# Fitting a minibinder to a bacterial CBS domain-containing protein

The surface covered by our binder, on a bacterial CBS domain-containing protein, has two neighboring parts. One is a largely hydrophobic patch where the N-terminus meets helical segments. The other is a helix near the C-terminus, where nonpolar side chains lie among acidic and basic ones.

Target sequence: MFSQRIRDVMEQIALITAPPKTTVSEAAELMARKKVGAVMVIEHESLVGIFTERDVVFRVIAQGRDAKTTPLADVMTTEPQTVDPNKSFGYALLVMHEYGFRHLPVVENGKLIGIVSARNALDPDLEEFVAESQRRKQILRERA

Starting binder, with 73 residues and three helices: SSPSEELRRLKDEGVRELMRAKSEEEVREIVRKYREKFRKVLERALREAGFSEEEAKALARLLVDDMLGPMEQ

A model of the two together, with the target as the first chain:
């Protein structure tokens, strides 16, 4: 289950990109509309940064910056760690754990081709167990 | 059997126990028990994928905490 290649588990549909001059508010709107937590910042066909929903909280709102005028270039993580699509998914998890990231851009031959996250290991059975535990807690609270 | 099949079996058992729980404390105990069972399966799968014992332990905990949330008191 963890020996699968990153290429075989990565997200391509949820991959969104924006140029560095894109404002925080534009990026946030795009993330909300596409239901994703990260934007890949591309300049001259190269990945130059990553901007996340965490960055909206910690680098924009908490710092008192104006989301409508602040460009991603000012608040993004530059030189983001990336992974090769031929590496194993387990390797990606190790990199995310070591660096504290929740998402990793997948780059091949200098080109961004996808994104991988811990959610790509998400198992439907574990999700069901969690959902049932929460449902049961709620039922028991309502009886109390 | 595969790690996926074992996780499914554990989920089926755990859901049946959850359906019989009569208090939030019983739910928490069941979750604590099955969290450890899931963690062990994930740890073994990681070691089979070539990770060291230390790496497999750390990653299995990361995955369980990400999916089920941190351990509750």
């Amino acid at each position: 289950m963890f020996s699968q290649r990153i290429r075989d588990v990565m997200e391509q549909i949820a991959l969104i990109t924006a140029p560095p001059k894109t404002t925080v508010s534009e990026a946030a709107e795009l993330m909300a509309r596409k239901k994703v937590g990260a934007v890949m910042v591309i300049e001259h066909e190269s990945l130059v940064g990553i901007f996340t929903e965490r960055d909206v909280v910690f680098r924009v709102i908490a710092q008192g910056r104006d989301a409508k005028t602040t460009p991603l270039a000012d608040v993004m993580t530059t030189e983001p760690q990336t992974v090769d699509p031929n590496k194993s998914f387990g390797y990606a998890l190790l990199v995310m754990h070591e660096y504290g990231f929740r998402h990793l851009p997948v780059v091949e031959n200098g080109k961004l081709i996808g994104i991988v996250s811990a959610r790509n290991a998400l198992d439907p059975d574990l999700e069901e167990f969690v959902a049932e535990s929460q449902r049961r807690k709620q039922i028991l609270r309502e009886r109390a | 059997s595969s790690p996926s099949e074992e996780l499914r079996r554990l989920k089926d058992e755990g859901v049946r126990e959850l359906m019989r729980a009569k208090s939030e404390e019983e739910v928490r105990e069941i979750v604590r028990k099955y969290r450890e069972k899931f963690r062990k399966v994930l740890e073994r799968a990681l070691r089979e994928a070539g990770f060291s014992e230390e790496e497999a332990k750390a990653l299995a905990r990361l995955l369980v905490d990400d999916m089920l949330g941190p351990m509750e008191q």

Binder helix 1 runs along target Asp125 to Arg136. Helix 2 returns from target Arg141, past Phe129, to Phe2, and helix 3 crosses target Leu93, Leu94 and His97.

All structures and binding changes here come from computation, not from experiment. Each trial makes one or more replacements in the reference, the best design so far, which is initially the starting binder.

## Trial 1: R8H/K11F/A21Y/F51S

In this binder, R8H/K11F/A21Y/F51S sharply reduces predicted binding. In the reference, binder Arg8 forms a salt bridge with target Asp125, and binder Lys11 with Asp125 and Glu128. In the binder's loops, Ala21 makes a backbone hydrogen bond to target Arg136, and Phe51 covers target Gly90 and Leu94. The variant cannot be placed reliably, so blaming the lost charges or the lost ring is only an inference.

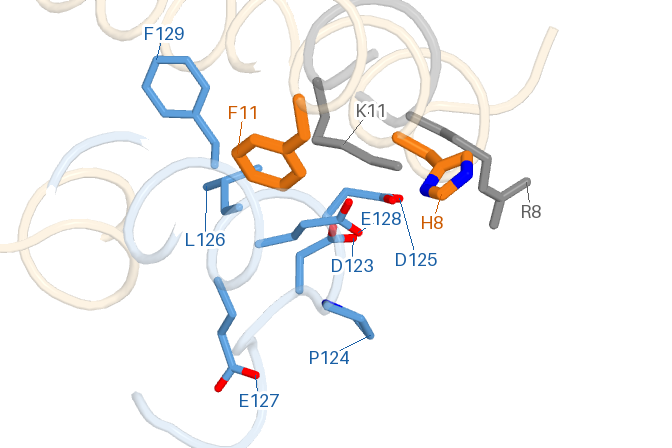
K11F and R8H, laid onto the earlier design's pose near target Asp125, Glu128 and Phe129, with old side chains gray, new ones orange and target residues blue. The close-ups each come from a single predicted structure, whose polar contacts are dashed; a bond that most other predictions lack is treated as absent in the text.

## Trial 2: L46Y

With L46Y, the modelled association with the target seems to deteriorate. Leu46, in binder helix 2, rests against target Phe2. Tyrosine keeps that contact and reaches target Leu93, but binder Leu63 loses Leu93 and binder Leu7 loses target Leu126. The larger ring may gain its contact at the expense of existing packing.

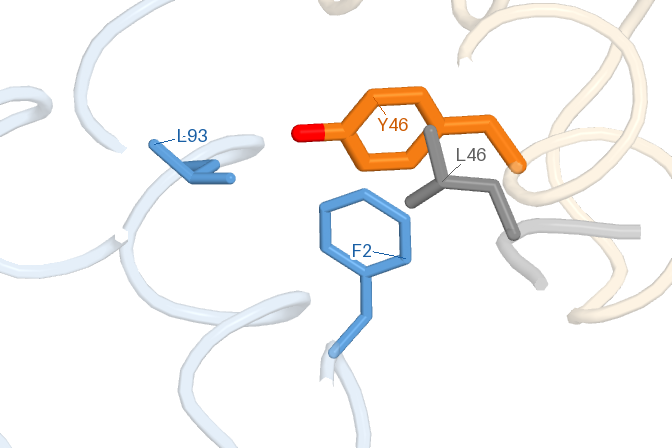
L46Y beside target Phe2 and Leu93.

## Trial 3: L7F/V15F/L62F/D66V

What happens to predicted binding with L7F/V15F/L62F/D66V is that it goes up. In binder helix 1, position 7 shifts from target Leu126 to Asp123, and position 15 adds target Glu128 to Glu132. In helix 3, Phe62 keeps target His97 and gains Met96 and Ala118, while position 66 trades a salt bridge with target Arg102 for contact with Ala118.

Broader nonpolar coverage plausibly outweighs the lost ion pair, though this trial cannot apportion the credit. All four replacements enter the reference.

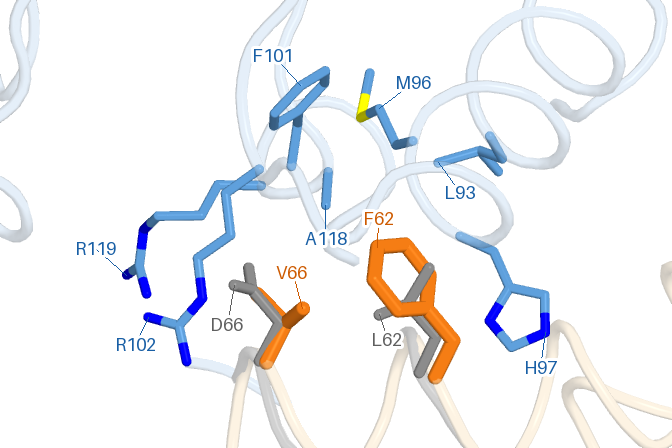
L62F and D66V with target Met96, His97, Arg102 and Ala118.

## Trial 4: L63E

In this binder, L63E does not appreciably alter predicted binding. Leu63, in binder helix 3, touches target Phe2, Leu93 and Ala121, whereas glutamate touches Leu93 and Leu122. A charge should be costly in such nonpolar company, but a new backbone hydrogen bond from binder Val66 to target Arg119 may compensate. The reference keeps leucine.

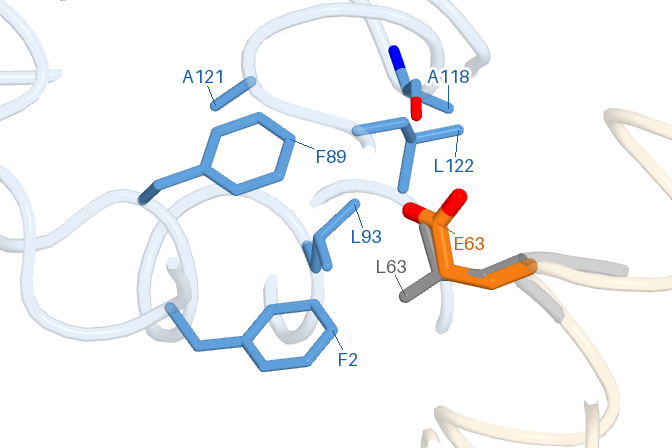
L63E among target Phe2, Leu93, Ala121 and Leu122.

## Trial 5: S4A/L59A/F62I/L63I

With S4A/L59A/F62I/L63I, the computed association seems to deteriorate severely. Binder Ser4 is peripheral, but Leu59, Phe62 and Leu63 form the face of helix 3 that covers target Leu93, Leu94, Met96 and His97. No dependable arrangement emerges for the variant. Shrinking and reshaping that face probably spoils its fit.

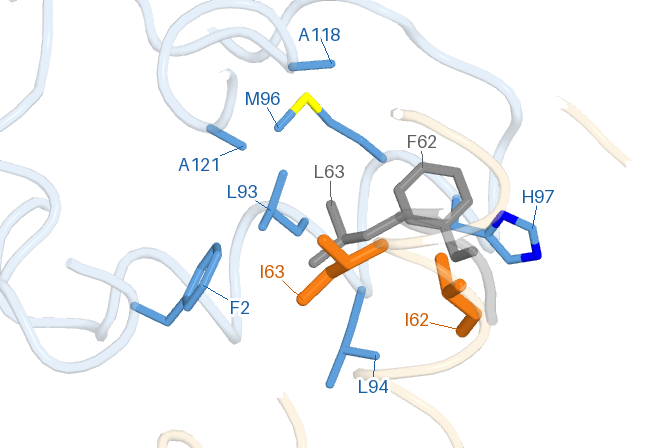
L63I and F62I near target Phe2, Leu93, Met96 and His97.

## Trial 6: K11A

What happens to predicted binding with K11A is that it falls steeply. Lys11, in binder helix 1, forms salt bridges with target Asp125 and Glu128 and lies against Phe129. Alanine retains only a contact with Asp125. Lysine appears to do two jobs here, pairing its charged tip with the acids and laying its long stem against the ring.

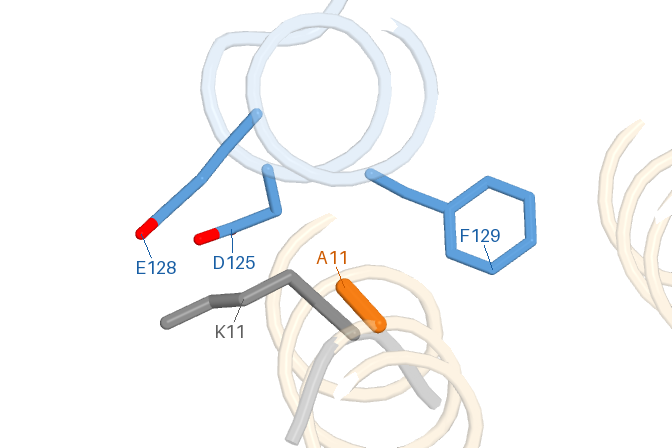
K11A facing target Asp125, Glu128 and Phe129.

## Trial 7: M67K

In this binder, M67K reduces predicted binding. Met67, in binder helix 3, sits against target Leu122 and Leu126. Lysine gains a salt bridge with target Glu127, but loses Leu126 and brings its positive charge close to Arg119. Repulsion and lost hydrophobic contact likely cost more than the new ion pair returns.

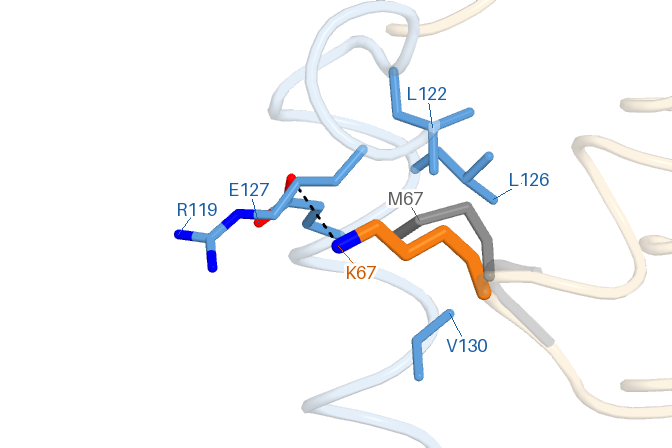
M67K with target Arg119, Leu122, Leu126 and Glu127.

## Trial 8: F38L

With F38L, the modelled association seems to weaken greatly. Phe38, in binder helix 2, spans target Leu126 and Phe129, while leucine reaches only Leu126. Binder helix 1 also loses contacts, including the backbone hydrogen bond from its Met19 to target Arg136. Hydrophobicity alone is apparently insufficient here without the ring's size and shape.

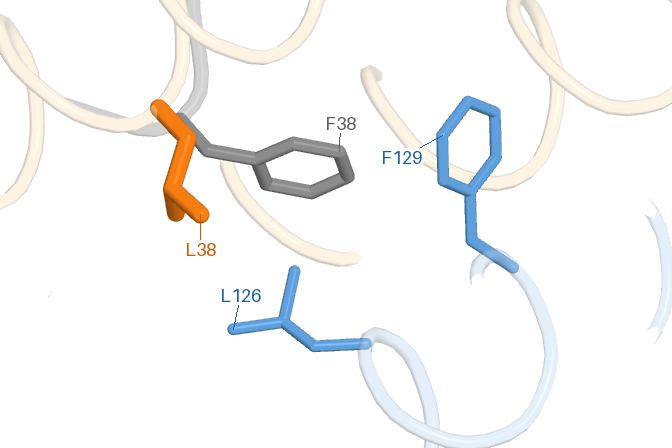
F38L against target Leu126 and Phe129.

## Trial 9: M19E/F38W/L46M/V66Q

Predicted binding goes down with M19E/F38W/L46M/V66Q. Binder positions 19, 46 and 66 keep their respective target partners, Arg136, Phe2 and Ala118. Binder Trp38 keeps target Leu126 but exchanges Phe129 for Asp125. Losing Phe129 echoes F38L, yet helix 3 also sheds contacts, so tryptophan cannot take the blame alone.

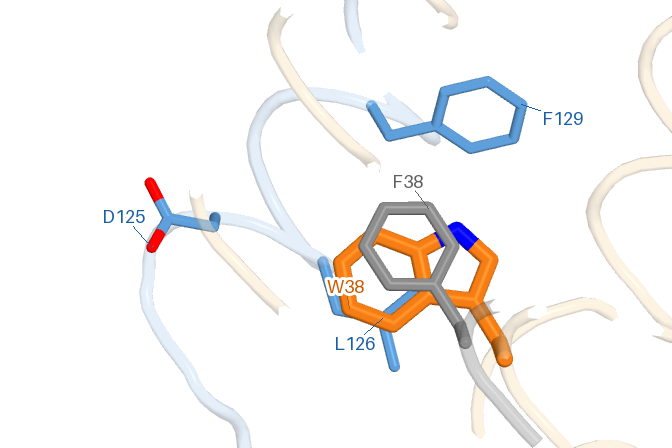
F38W beside target Asp125, Leu126 and Phe129.

## Trial 10: K22R

In this binder, K22R leaves predicted binding about the same. Position 22 lies in the loop after binder helix 1, where either side chain only grazes target Leu140. A replacement that preserves charge at the rim has little to disturb, and it is not carried forward.

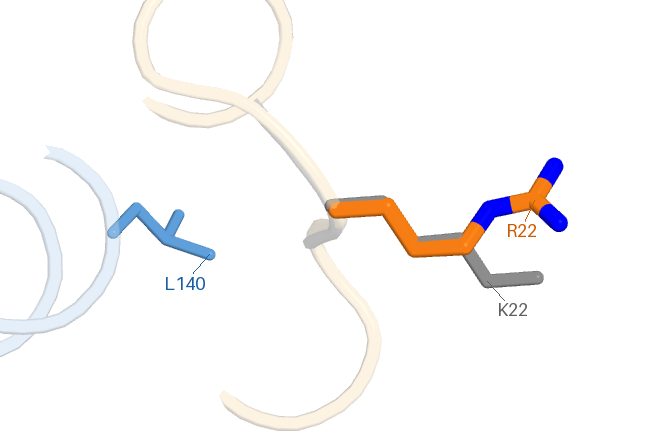
K22R near target Leu140.

## Trial 11: I30V

With I30V, the computed association seems to hold. Both isoleucine and valine at this position in binder helix 2 make only glancing contact with target Phe129, so the extra carbon presumably contributes little. The reference retains Ile30.

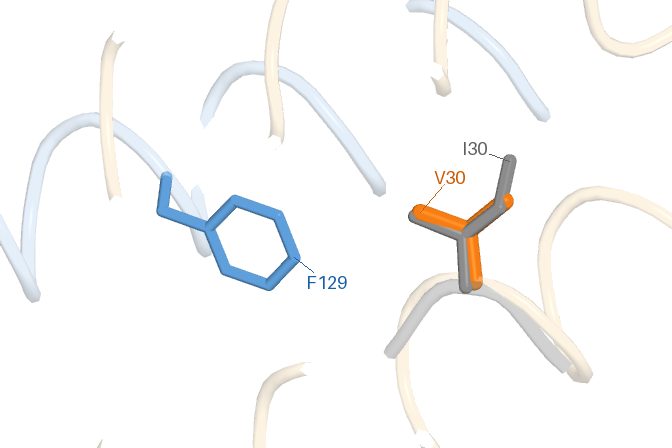
I30V near target Phe129.

## Trial 12: R8D/E24M/L46D/V66I

What happens to predicted binding with R8D/E24M/L46D/V66I is that it drops heavily. In the reference, binder Arg8, Glu24, Leu46 and Val66 meet target Asp125, Arg141, Phe2 and Ala118, respectively. The variant's placement is uncertain, but chemistry suggests several liabilities: an acid facing an acid, a negative charge removed beside an arginine, and a charge introduced beside a nonpolar ring.

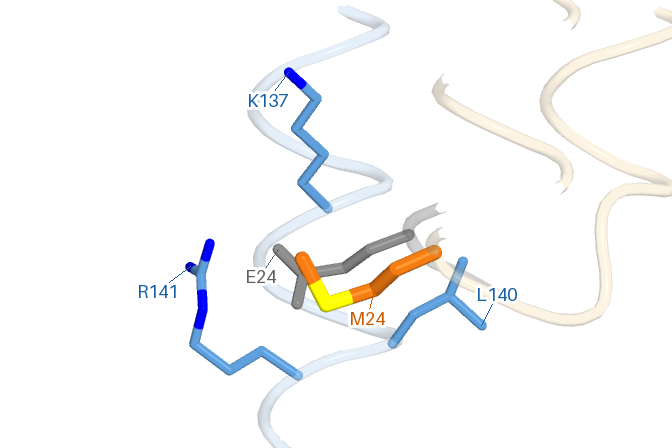
E24M with target Lys137, Leu140 and Arg141.

## Trial 13: L42Y

In this binder, L42Y boosts predicted binding. In the reference, Leu42 of binder helix 2 scarcely reaches target Phe2. Tyrosine settles against target Phe2 and Leu126 and hydrogen-bonds to the backbone of Ala121. Binder Phe7 also gains target Leu126. A ring with a polar tip seems well suited to a nonpolar gap bordered by backbone. Tyr42 joins the reference.

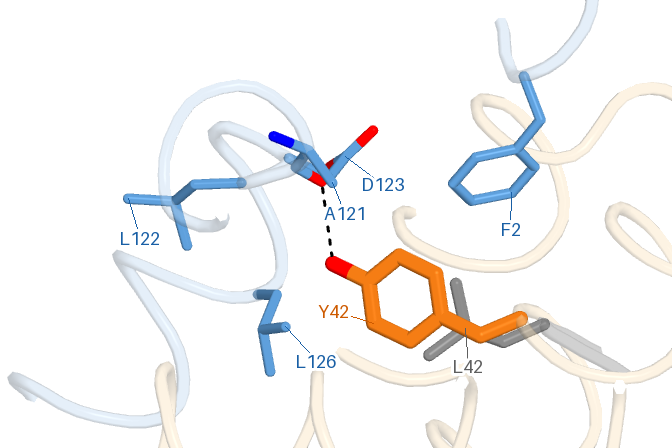
L42Y among target Phe2, Ala121 and Leu126.

## Trial 14: V27I/Y42V/F51H/L59D

With V27I/Y42V/F51H/L59D, the modelled association seems to deteriorate markedly. Binder Ile27 keeps target Lys137 but trades Ser133 and Arg136 for Leu140, and binder Val42 retains only target Phe2. Binder His51 leaves target Gly90 and Leu94, while binder Asp59 loses target Leu93 and His97. Packing thins in several places, and no single cause can be separated.

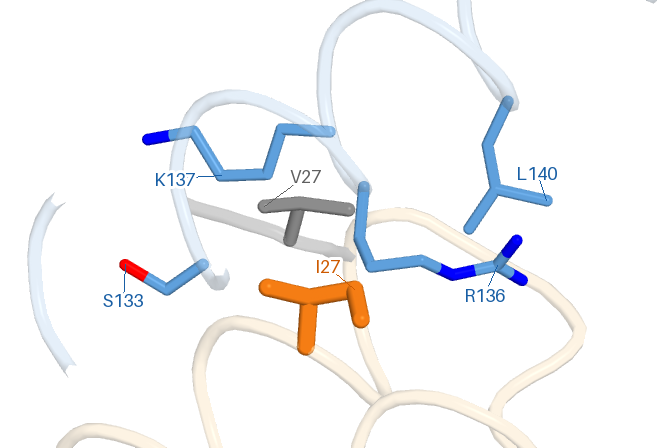
V27I with target Ser133, Arg136, Lys137 and Leu140.

## Trial 15: F7L

What happens to predicted binding with F7L is that it goes down. Leucine, the starting residue here in binder helix 1, still touches target Asp123 and Leu126. However, binder Tyr42 loses its hydrogen bond to target Ala121, and binder Leu63 loses contact with that same residue. This isolated reversal supports keeping Phe7, whose ring may help seat other parts of the interface.

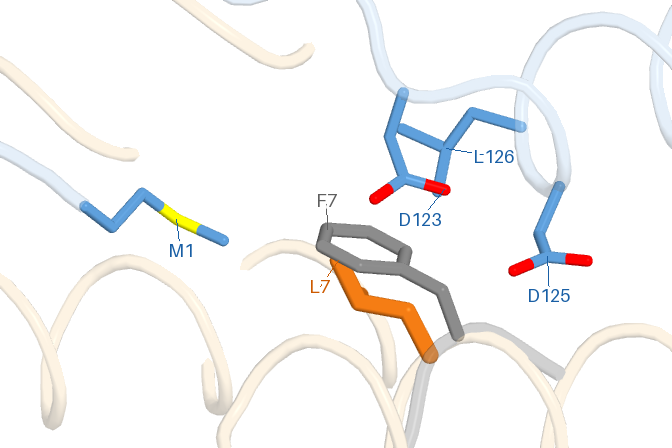
F7L near target Met1, Asp123 and Leu126.

## Trial 16: A21M/E24H/F38L/Y42R

In this binder, A21M/E24H/F38L/Y42R greatly reduces predicted binding. Binder Ala21 and Glu24 adjoin target Arg136 and Arg141 in the reference, while binder Phe38 and Tyr42 share target Leu126. The variant yields no trustworthy geometry. F38L is damaging alone in an earlier reference and probably contributes here too.

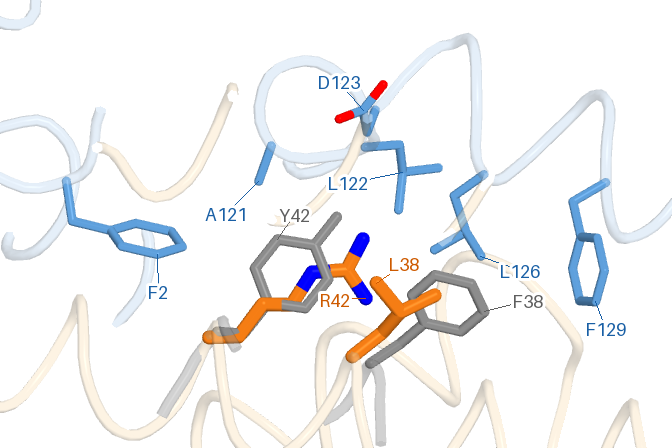
Y42R and F38L with target Phe2, Ala121, Leu126 and Phe129.

## Trial 17: Y42R

With Y42R alone, the computed association seems to deteriorate sharply. Arginine preserves both the contact with target Phe2 and the hydrogen bond to the Ala121 backbone. Yet it misses target Leu126, as binder Phe7 now does too. The hydrogen bond thus appears insufficient when a flexible, charged chain replaces the ring in these nonpolar surroundings.

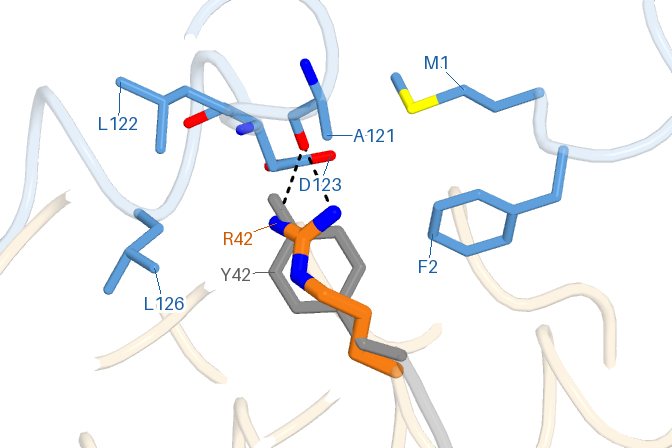
Y42R among target Phe2, Ala121 and Leu126.

## Trial 18: G14N/A45L/L68F/E72P

Predicted binding goes far down with G14N/A45L/L68F/E72P. Binder Asn14 engages target Phe129 more fully than glycine does, binder Leu45 keeps target Phe2, and binder Phe68 adds target Leu126 and Phe129 to Val130. Binder position 72 has no consistent partner either way.

Elsewhere, binder Phe7 loses target Leu126, and binder Met67 shifts from target Arg119 and Ala121 to Glu127 and Val130. Crowding or a backbone effect of proline is possible, but the contacts do not explain so large a decline.

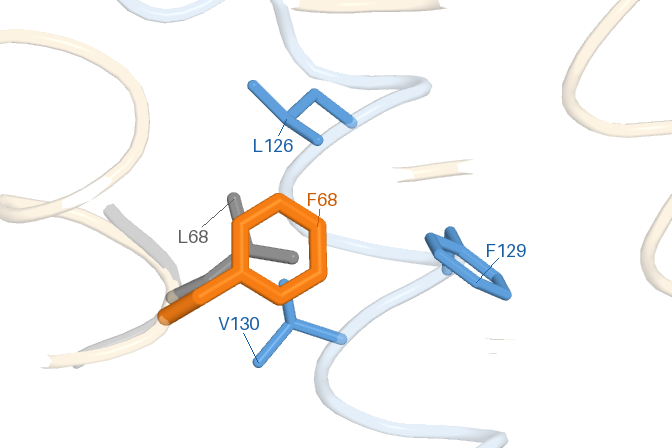
L68F beside target Leu126, Phe129 and Val130.

## Trial 19: K22V/Y34R/A45F/F51Y

In this binder, K22V/Y34R/A45F/F51Y reduces predicted binding. Each position keeps its target neighbors: 22 brushes Leu140, 34 meets Phe129, 45 meets Phe2, and 51 covers Gly90 and Leu94. Binder Phe7 and Met67 lose the same contacts as in trial 18. Both variants enlarge binder Ala45, which hints at limited room there, although neither isolates it.

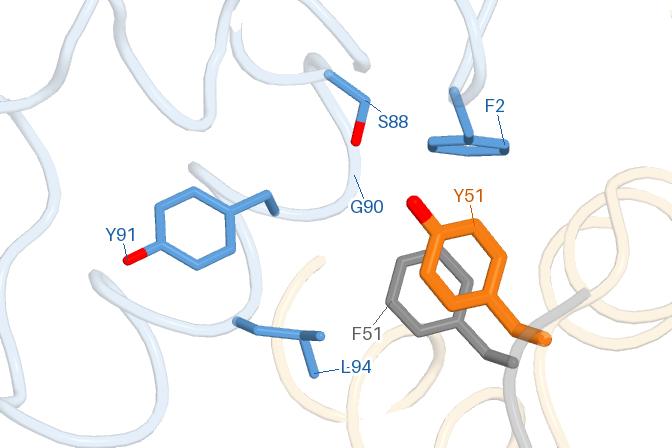
F51Y near target Gly90, Tyr91 and Leu94.

## The final design

The best design is the reference from trial 13, carrying L7F/V15F/L42Y/L62F/D66V. It is predicted to bind far better than the starting binder, and its interface is modelled with confidence.

Final sequence: SSPSEEFRRLKDEGFRELMRAKSEEEVREIVRKYREKFRKVYERALREAGFSEEEAKALARFLVDVMLGPMEQ

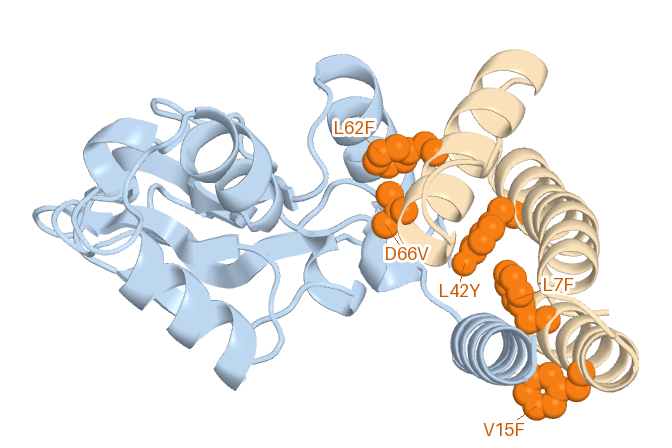
The whole final complex, with the target pale blue, the binder pale orange and side chains that differ from the start as orange spheres.

## What this target wants from a binder

The predictions favor aromatic side chains around target Phe2, Leu126 and Phe129. Single replacements support binder Phe38 spanning target Leu126 and Phe129, binder Tyr42 combining ring packing with a hydrogen bond to target Ala121, and binder Phe7 beside target Asp123 and Leu126. They also favor a long, positive Lys11 in the binder opposite target Asp125 and Glu128, and an uncharged Met67 against target Leu122 and Leu126.

Evidence from combined replacements is less direct. It favors hydrophobic binder residues Phe51, Leu59, Phe62 and Val66 over the patch around target Leu94, His97 and Ala118. Binder positions 22 and 30 tolerate conservative changes, and position 63 even accepts glutamate.

The predictions argue against shrinking the binder's rings at 7 and 38, removing the lysine at 11, placing positive charge at 42 or 67, and enlarging 46 to tyrosine. An added contact or salt bridge has to be weighed against the packing it displaces.